# An antibody Fv against a Hyphomicrobiales monooxygenase

The surface that the binder covered on this Hyphomicrobiales monooxygenase consisted of two helical stretches and their neighboring loops, with nonpolar side chains lying among charged ones. The structures and outcomes described here came from a predictive model rather than measurement, and real binding may differ.

Target sequence: MTTLLQFDFAFDGPWGKDLEPACRELADDIAAQPGLIWKLWGENPVARRSSGVYLFETPEAAEAYIAKHTPRLAAFGVADPGLSRFTLNLPLSRATRAPL

Starting Fv: VH: QVQLTESGPGLVAPSQSLSITCTVSGFSLTSKAVHWVRQPPGKGLEWLVVIYTKGKKVYNSALKSRLSISKDNSKSQVFLKMNSLQTDDTAMYYCARRGWLDYWGQGTTLTVSS VL: DIELTQSPATLSVTPGDSVSLSCRASQSVLNFLHWYQQKSHESPRLLIKYTSTLESGIPSRFSGSGSGTDFTLSINSVETEDFGMYFCQQAEDWIYTFGGGTKLEIK

Here is the predicted structure of the unmutated complex.
Amino acid sequence: MTTLLQFDFAFDGPWGKDLEPACRELADDIAAQPGLIWKLWGENPVARRSSGVYLFETPEAAEAYIAKHTPRLAAFGVADPGLSRFTLNLPLSRATRAPL
Amino acid sequence: QVQLTESGPGLVAPSQSLSITCTVSGFSLTSKAVHWVRQPPGKGLEWLVVIYTKGKKVYNSALKSRLSISKDNSKSQVFLKMNSLQTDDTAMYYCARRGWLDYWGQGTTLTVSS
Amino acid sequence: DIELTQSPATLSVTPGDSVSLSCRASQSVLNFLHWYQQKSHESPRLLIKYTSTLESGIPSRFSGSGSGTDFTLSINSVETEDFGMYFCQQAEDWIYTFGGGTKLEIK
């Protein structure tokens, strides 16, 4: 079952262009993650929050990623990120033009 | 300004327990993780343990059966306990903050000797 | 646990020389690699975080490079204050590890 995964957490920066060089290698590793379809990188510098929204082919692929990624977040100071897992509603997602 | 200060017993007999305290100021234990690191005389650094802001703990694999960590957020204190001390536990013990250890205390020396 | 191997164990140099210190990881740590300096009788001091980001207050003669398993700390034109121990540390996994250190000493 296609799985939607979301991390959401307090984050002190860097932001935007300053974040990209610091996370380039991490982003390349995530892009090569087995079963990942895509990731959206969200940030809110005003509220000082960051988010990652992921689409995975299977819940097993999402769980493997969670186990691999949570110590990386802890290294950035985020040891207990908000984490939500969803099964994707394919008909509704397609009706609203989700990139599947 | 950020400070960390370690305090401990100095000298302990073999087989007894270590209890040391890290007192922090200039930041909250609800916002930053604190690590313990030790250094035997003339040797390198050995990471021991971390306690994260909401209480998750991660221990050095080789030492986890003998280590415990706790904190009191309101007192700005982190507590390290190590059981069954041996002479090779003699070291300088440091606390440091964050995952990239940007601030360190001055360290407190533990000597394990008869 | 991820093992970090630093080489050489000791570097003997004259002030003004440029040097490179190596840190090698037993598996990829991406860029989750930090460098510390420890002078005699002092606590360690963060020099570089995330492979190449210089910590505030650290002289620009220090730089870091590498990725994955192979990392280098470079010091351009060593000054007398730079002598001491240098440690690498990985934070890619839950359990952190340090390298064994490189001693930078005066020739």
């Amino acid at each position: 079952m296609t799985t939607l995964l979301q991390f959401d957490f307090a984050f002190d920066g860097p932001w935007g262009k300053d974040l990209e060089p610091a996370c380039r290698e991490l982003a390349d590793d995530i892009a090569a993650q087995p079963g990942l379809i895509w990731k959206l990188w969200g940030e809110n510098p005003v509220a000082r929050r960051s988010s990652g929204v992921y689409l995975f082919e299977t819940p097993e692929a999402a769980e493997a990623y969670i186990a691999k990624h949570t110590p990386r977040l802890a290294a950035f100071g985020v040891a207990d990120p908000g984490l939500s897992r969803f099964t994707l509603n394919l008909p509704l997602s397609r009706a609203t033009r989700a990139p599947l | 300004q950020v400070q960390l200060t370690e305090s401990g017993p100095g000298l302990v007999a073999p087989s007894q327990s270590l209890s040391i305290t890290c007192t922090v100021s200039g930041f909250s234990l609800t916002s930053k993780a604190v690590h313990w690191v030790r250094q035997p005389p003339g040797k390198g650094l050995e990471w021991l343990v971390v306690i994260y802001t909401k209480g998750k703990k991660v221990y050095n694999s080789a030492l986890k059966s003998r280590l415990s960590i706790s904190k009191d957020n309101s007192k700005s204190q982190v507590f390290l306990k190590m059981n069954s001390l041996q002479t090779d536990d003699t070291a300088m013990y440091y606390c440091a903050r964050r995952g990239w250890l940007d601030y360190w205390g001055q360290g407190t020396t533990l000597t394990v000797s008869s | 646990d991820i093992e970090l191997t630093q080489s050489p164990a000791t570097l003997s140099v004259t002030p003004g020389d440029s040097v490179s210190l190596s840190c090698r990881a037993s598996q990829s740590v991406l860029n989750f690699l930090h460098w510390y300096q420890q002078k005699s009788h002092e606590s360690p001091r963060l020099l570089i975080k995330y492979t190449s980001t210089l910590e505030s207050g650290i002289p620009s003669r220090f730089s870091g490079s590498g990725s994955g398993t192979d990392f280098t700390l470079s010091i351009n034109s060593v000054e007398t204050e730079d002598f001491g121990m240098y440690f690498c540390q990985q934070a890619e996994d839950w359990i952190y590890t340090f390298g064994g250190g490189t001693k930078l000493e005066i020739k």

Residues are numbered sequentially along each chain, not by an antibody convention. Binder residues are labeled heavy or light. At the start, the light chain lay across the helices, while heavy CDR-H2 reached the loop holding target Ala79 and Asp80.

## 1. Light Leu30 to Phe

Changing light Leu30 to Phe was strongly disfavored by the calculation. The CDR-L1 leucine had rested against target Glu25, Leu26 and Asp29, and the variant could not be placed reliably on the target. A larger, rigid ring may not have fitted against this helix.

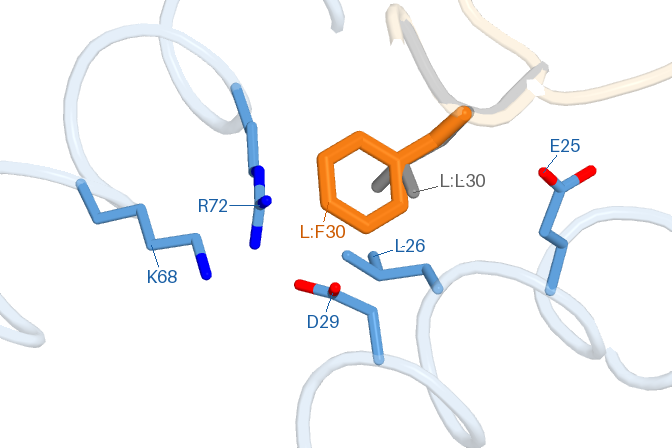
Light Leu30 to Phe, overlaid on the earlier design's pose, with the old side chain gray, the new one orange, and target Glu25, Leu26, Asp29, Lys68 and Arg72 blue. These views use one predicted model apiece and draw its polar contacts as dashes; the text goes by what most predictions agree on, which may be fewer bonds.

## 2. Light Asn31 to Leu

With light Asn31 changed to Leu, the design scored below the running best. In CDR-L1, asparagine had hydrogen-bonded to the backbone of target Ala22. Leucine's side chain cannot do this, and a bond from its own backbone to target Glu25 apparently did not compensate.

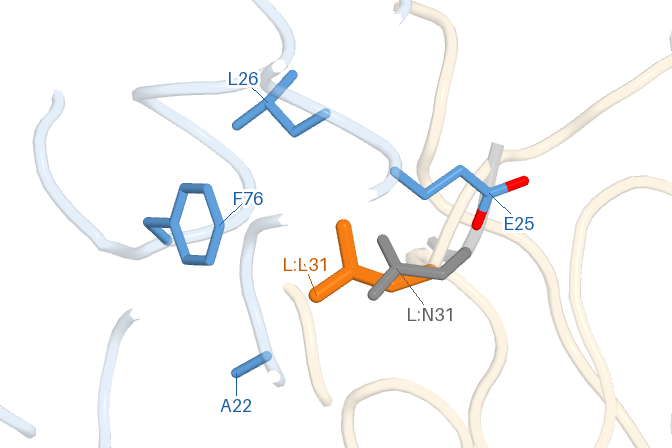
Light Asn31 to Leu, beside target Ala22, Glu25, Leu26 and Phe76.

## 3. Light Glu92 to Met

Light Glu92 to Met ranked far lower. This CDR-L3 position traded a salt bridge with target Arg72 for simple packing against it. Target Glu25 also lost its contacts with light Leu30 and Gly68, and bonded to light Ser67 instead. The penalty could therefore have reflected the wider rearrangement rather than the missing charge.

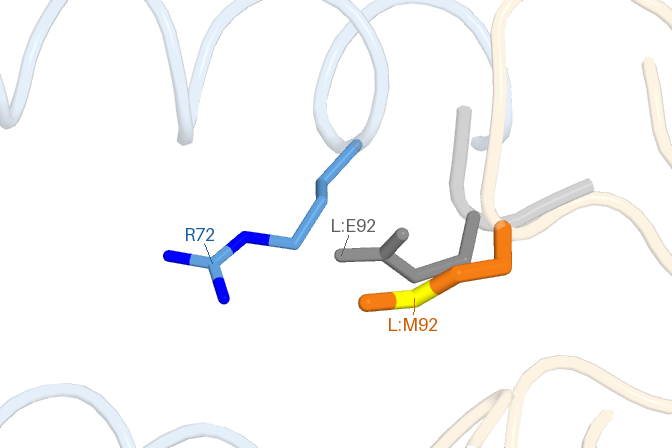
Light Glu92 to Met, with target Arg72.

## 4. Light Phe32 to Tyr

The change of light Phe32 to Tyr scored about level with the running best, and was not kept. Both rings, set in CDR-L1, pressed against target Arg72, Ala75 and Phe76, although the variant lost the bond from light Asn31 to target Ala22. The added hydroxyl seemed tolerable but brought no evident benefit.

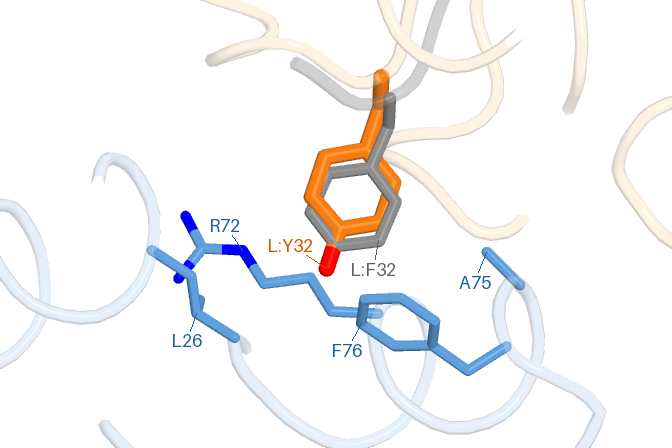
Light Phe32 to Tyr, among target Leu26, Arg72, Ala75 and Phe76.

## 5. Light Asp93 to Gly

Light Asp93 to Gly left the ranking essentially unchanged. The CDR-L3 aspartate had only grazed target Pro71, and glycine brushed Pro71 and Ala74. Heavy Lys32 gained a salt bridge to target Asp12, and heavy Tyr52 shifted from target Ala74 toward Gly77 and Val78. Meanwhile light Leu30 and Asn31 lost contact with target Asp29 and Ala22, respectively. Gains and losses may have canceled, and the aspartate stayed.

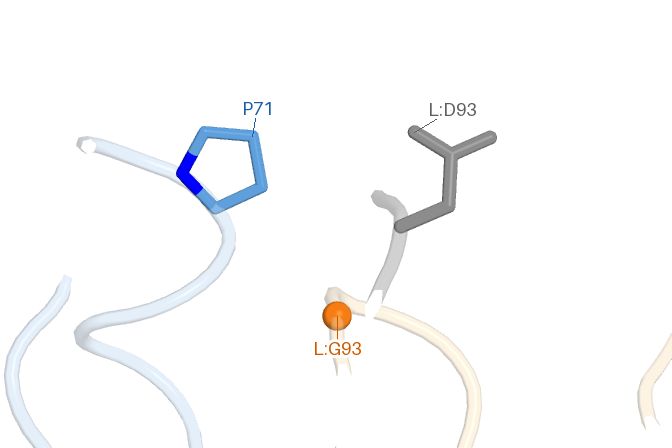
Light Asp93 to Gly, near target Pro71.

## 6. Light Tyr96 to Lys

Changing light Tyr96 to Lys made the design much less likely to bind, by the model. The CDR-L3 tyrosine had made only glancing contact with target Ala75, yet the variant had no dependable docked arrangement. That contact hardly explained the result. This position commonly lies where the heavy and light domains meet, so its ring may have supported the binding site.

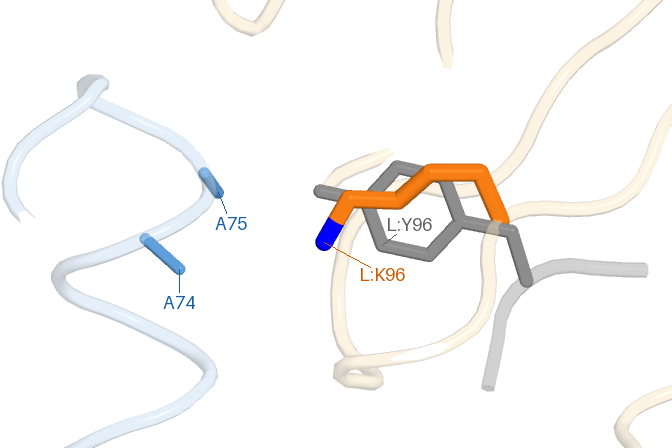
Light Tyr96 to Lys, near target Ala74 and Ala75.

## 7. Light Asp93 to Thr

Light Asp93 to Thr was neither superior nor inferior by the score, and was set aside. Threonine skimmed target Pro71 as aspartate had, while the bond from light Asn31 to target Ala22 disappeared. Together with the glycine result, this suggested a peripheral position with little need for charge.

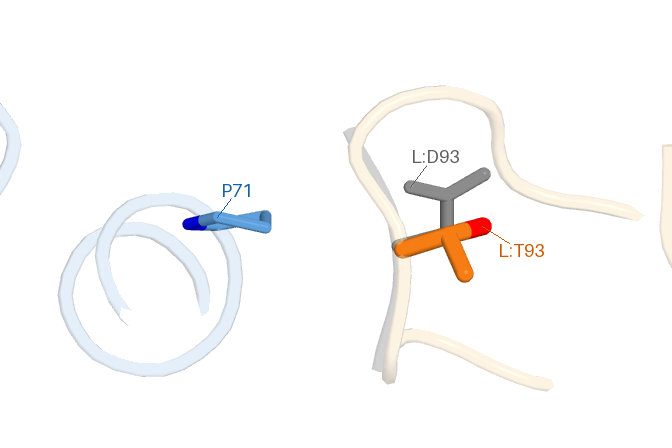
Light Asp93 to Thr, next to target Pro71.

## 8. Heavy Leu101 to Glu

Heavy Leu101 to Glu was favored by the calculation and became the running best. Neither side chain at this CDR-H3 position touched the target consistently. However, neighboring heavy Trp100, already against target Phe76, now also reached Pro14 and Ala22, and heavy Lys32 formed a salt bridge with target Asp12. The backbone bond from light Gly68 to target Glu25 was lost. The benefit was probably indirect, perhaps through a different seating of the loop.

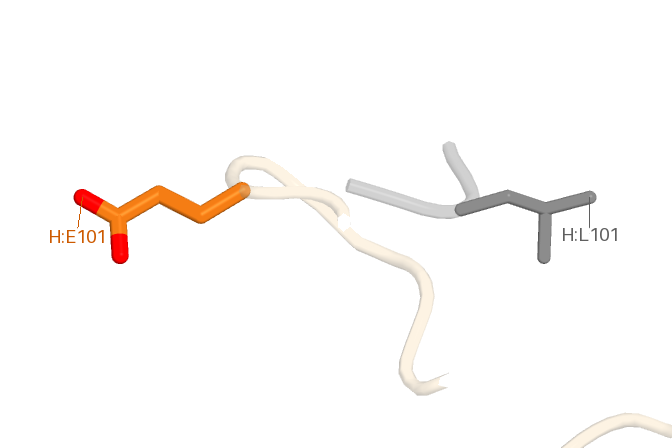
Heavy Leu101 to Glu, with the old binder overlaid on the new pose and no target residue near enough to be drawn.

## 9. Light Phe32 to Gln

With light Phe32 changed to Gln, the design scored far below the new running best. Phenylalanine had nestled among target Leu26, Arg72, Ala75 and Phe76, whereas the variant's placement was uncertain. A flexible polar amide was presumably a poor substitute for the flat face offered by Phe or Tyr.

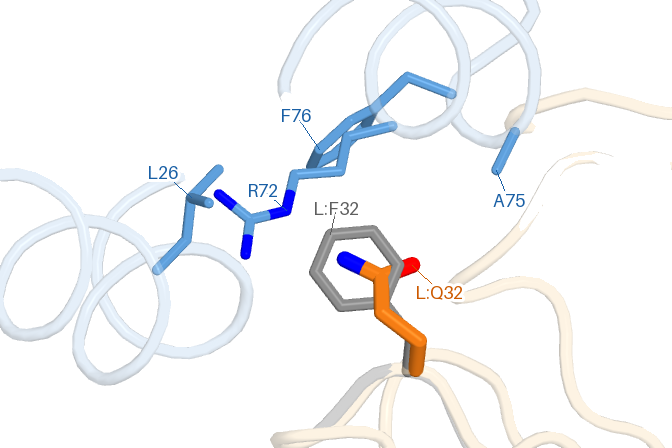
Light Phe32 to Gln, with target Leu26, Arg72, Ala75 and Phe76.

## 10. Light Trp94 to Pro

Light Trp94 to Pro was markedly inferior by the score. The CDR-L3 indole had covered target Thr70, Pro71 and Ala74, and without it no trustworthy complex emerged. Proline both removes that broad surface and constrains the backbone, and either effect could have been responsible.

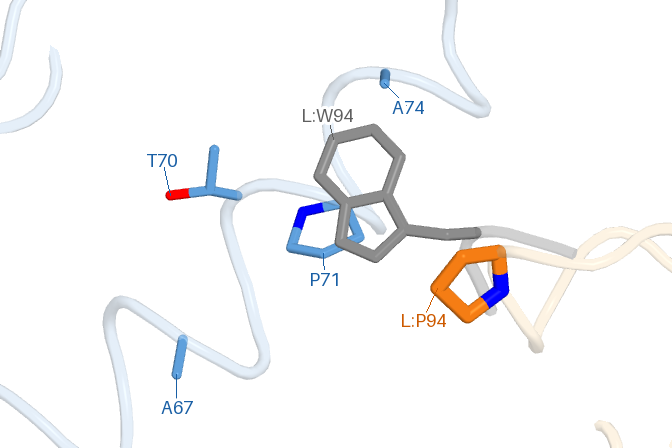
Light Trp94 to Pro, beside target Ala67, Thr70, Pro71 and Ala74.

## 11. Heavy Ala33 to Gly

Heavy Ala33 to Gly ranked higher and was carried forward alongside heavy Glu101. This CDR-H1 position made no persistent contact with the target before or after, so the contacts did not explain the gain. Removing the methyl group may have given nearby loops room to settle.

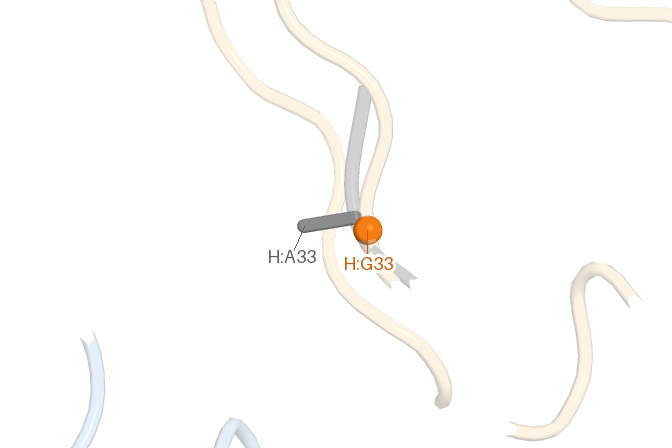
Heavy Ala33 to Gly, with no target residue within drawing range.

## 12. Light Tyr50 to Asn

The calculation heavily disfavored light Tyr50 to Asn. From CDR-L2, tyrosine had lain against target Ala22 and Phe76 while hydrogen-bonding to the backbone of Ala75. Asparagine scarcely reached Ala22 and Phe76 and made no such bond. Although polar, it was probably too short and too small to do either job.

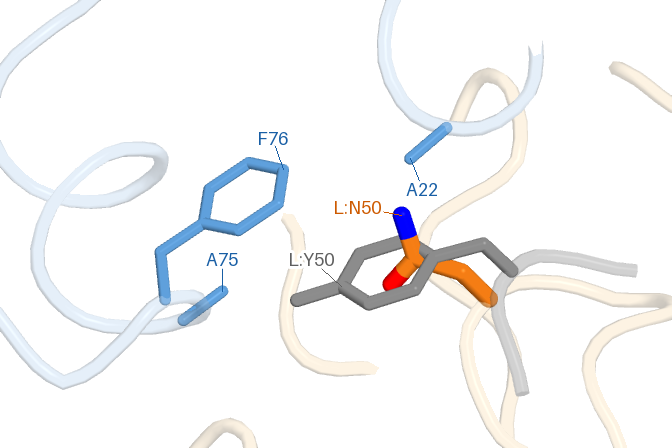
Light Tyr50 to Asn, facing target Ala22, Ala75 and Phe76.

## 13. Light Glu92 to Gly

Light Glu92 to Gly ranked roughly even with the running best and was not adopted. The salt bridge to target Arg72 vanished, and glycine made no lasting contact in its place. The ion pair thus seemed to contribute little, perhaps because charged groups pay a price for shedding water.

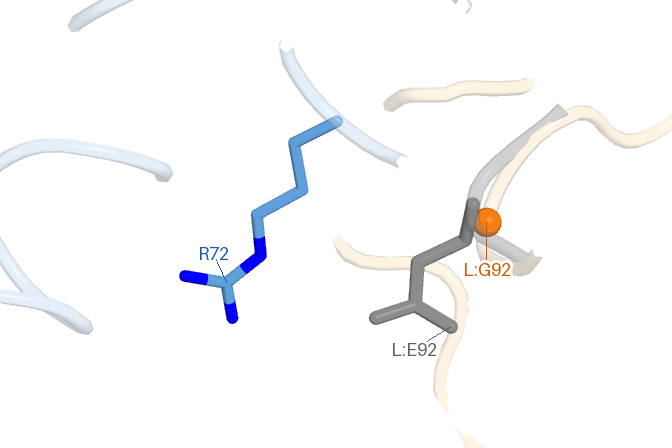
Light Glu92 to Gly, near target Arg72.

## 14. Light Tyr50 to Lys

After light Tyr50 was changed to Lys, the design was far less likely to bind, by the model. Tyrosine's contacts with target Ala22, Ala75 and Phe76 gave way to an unresolved binding mode. Lysine has length and can donate hydrogen bonds, but like asparagine it lacks a ring, which pointed to aromatic packing as the likely requirement.

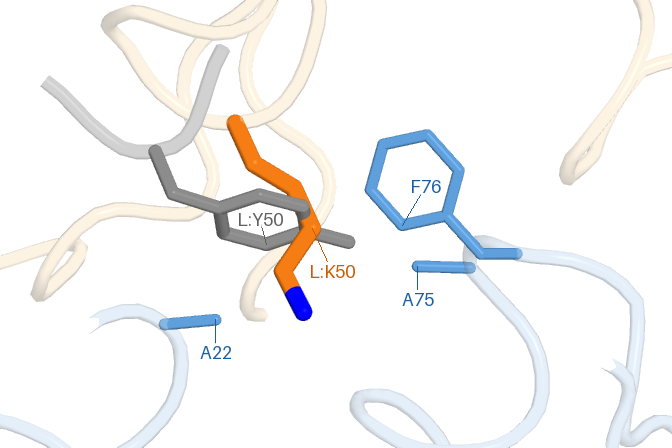
Light Tyr50 to Lys, with target Ala22, Ala75 and Phe76.

## 15. Light Phe32 to Arg

Light Phe32 to Arg scored far below the running best. Arginine lay against target Arg72 and bonded to its backbone, but gave up the packing with Leu26, Ala75 and Phe76. Light Asn31 gained hydrogen bonds to target Pro21 and Glu25, while light Tyr50 lost its bond to target Ala75 and light Glu92 lost its salt bridge. As with glutamine, polarity apparently could not replace the ring, and the neighboring positive charges may have added a penalty.

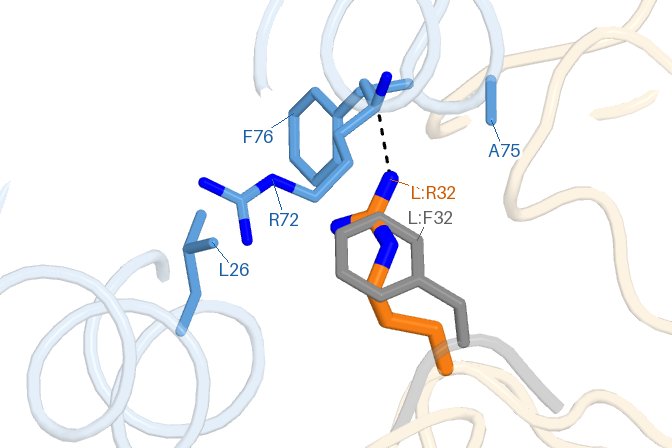
Light Phe32 to Arg, amid target Leu26, Arg72, Ala75 and Phe76.

## 16. Light Glu92 to Ile

Light Glu92 to Ile scored above the running best and was kept. Packing against target Arg72 replaced the salt bridge. Methionine had also packed there yet fared much worse, so nonpolar character alone was not the explanation. Isoleucine's compact, branched shape may have fitted better, although methionine was tried before the heavy-chain changes, which clouded the comparison.

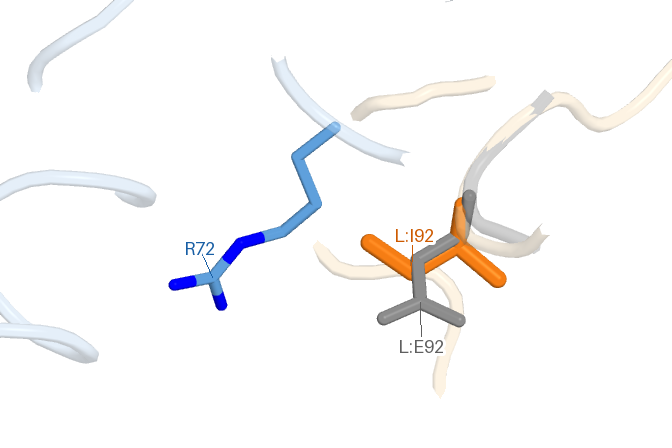
Light Glu92 to Ile, against target Arg72.

## The final design

The best design combined heavy Leu101 to Glu, heavy Ala33 to Gly and light Glu92 to Ile. It ranked far higher than the start, and its interface was predicted with confidence.

Final Fv: VH: QVQLTESGPGLVAPSQSLSITCTVSGFSLTSKGVHWVRQPPGKGLEWLVVIYTKGKKVYNSALKSRLSISKDNSKSQVFLKMNSLQTDDTAMYYCARRGWEDYWGQGTTLTVSS VL: DIELTQSPATLSVTPGDSVSLSCRASQSVLNFLHWYQQKSHESPRLLIKYTSTLESGIPSRFSGSGSGTDFTLSINSVETEDFGMYFCQQAIDWIYTFGGGTKLEIK

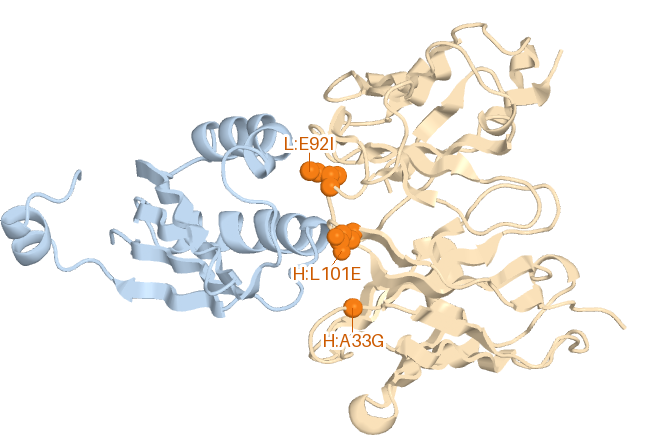
The whole final complex, with the target pale blue, the binder pale orange and the side chains that differ from the start as orange spheres.

## What this target wants from a binder

The predictions favored aromatic side chains over the target's helices: Phe or Tyr at light 32 beside target Arg72, Ala75 and Phe76; Tyr at light 50, joining packing on target Phe76 to backbone hydrogen bonding; and Trp at light 94 over target Thr70, Pro71 and Ala74. They also favored keeping light Tyr96, a modestly sized Leu at light 30 and a hydrogen-bonding Asn at light 31. Against target Arg72, Ile at light 92 was preferred to a salt bridge, while light 93 was permissive.

In the heavy chain, Gly33 and Glu101 were favored without steady target contact. Heavy Trp100 covered target Pro14, Ala22 and Phe76, heavy Lys32 paired with target Asp12, and heavy Tyr52, Thr53 and Lys54 held the loop at target Ala79 and Asp80, though none of these was varied.

By the model, the changes to avoid were polar or charged replacements for the rings at light 32, 50 and 96, proline at light 94, a bulky ring at light 30, leucine at light 31 and, at least in the starting background, methionine at light 92.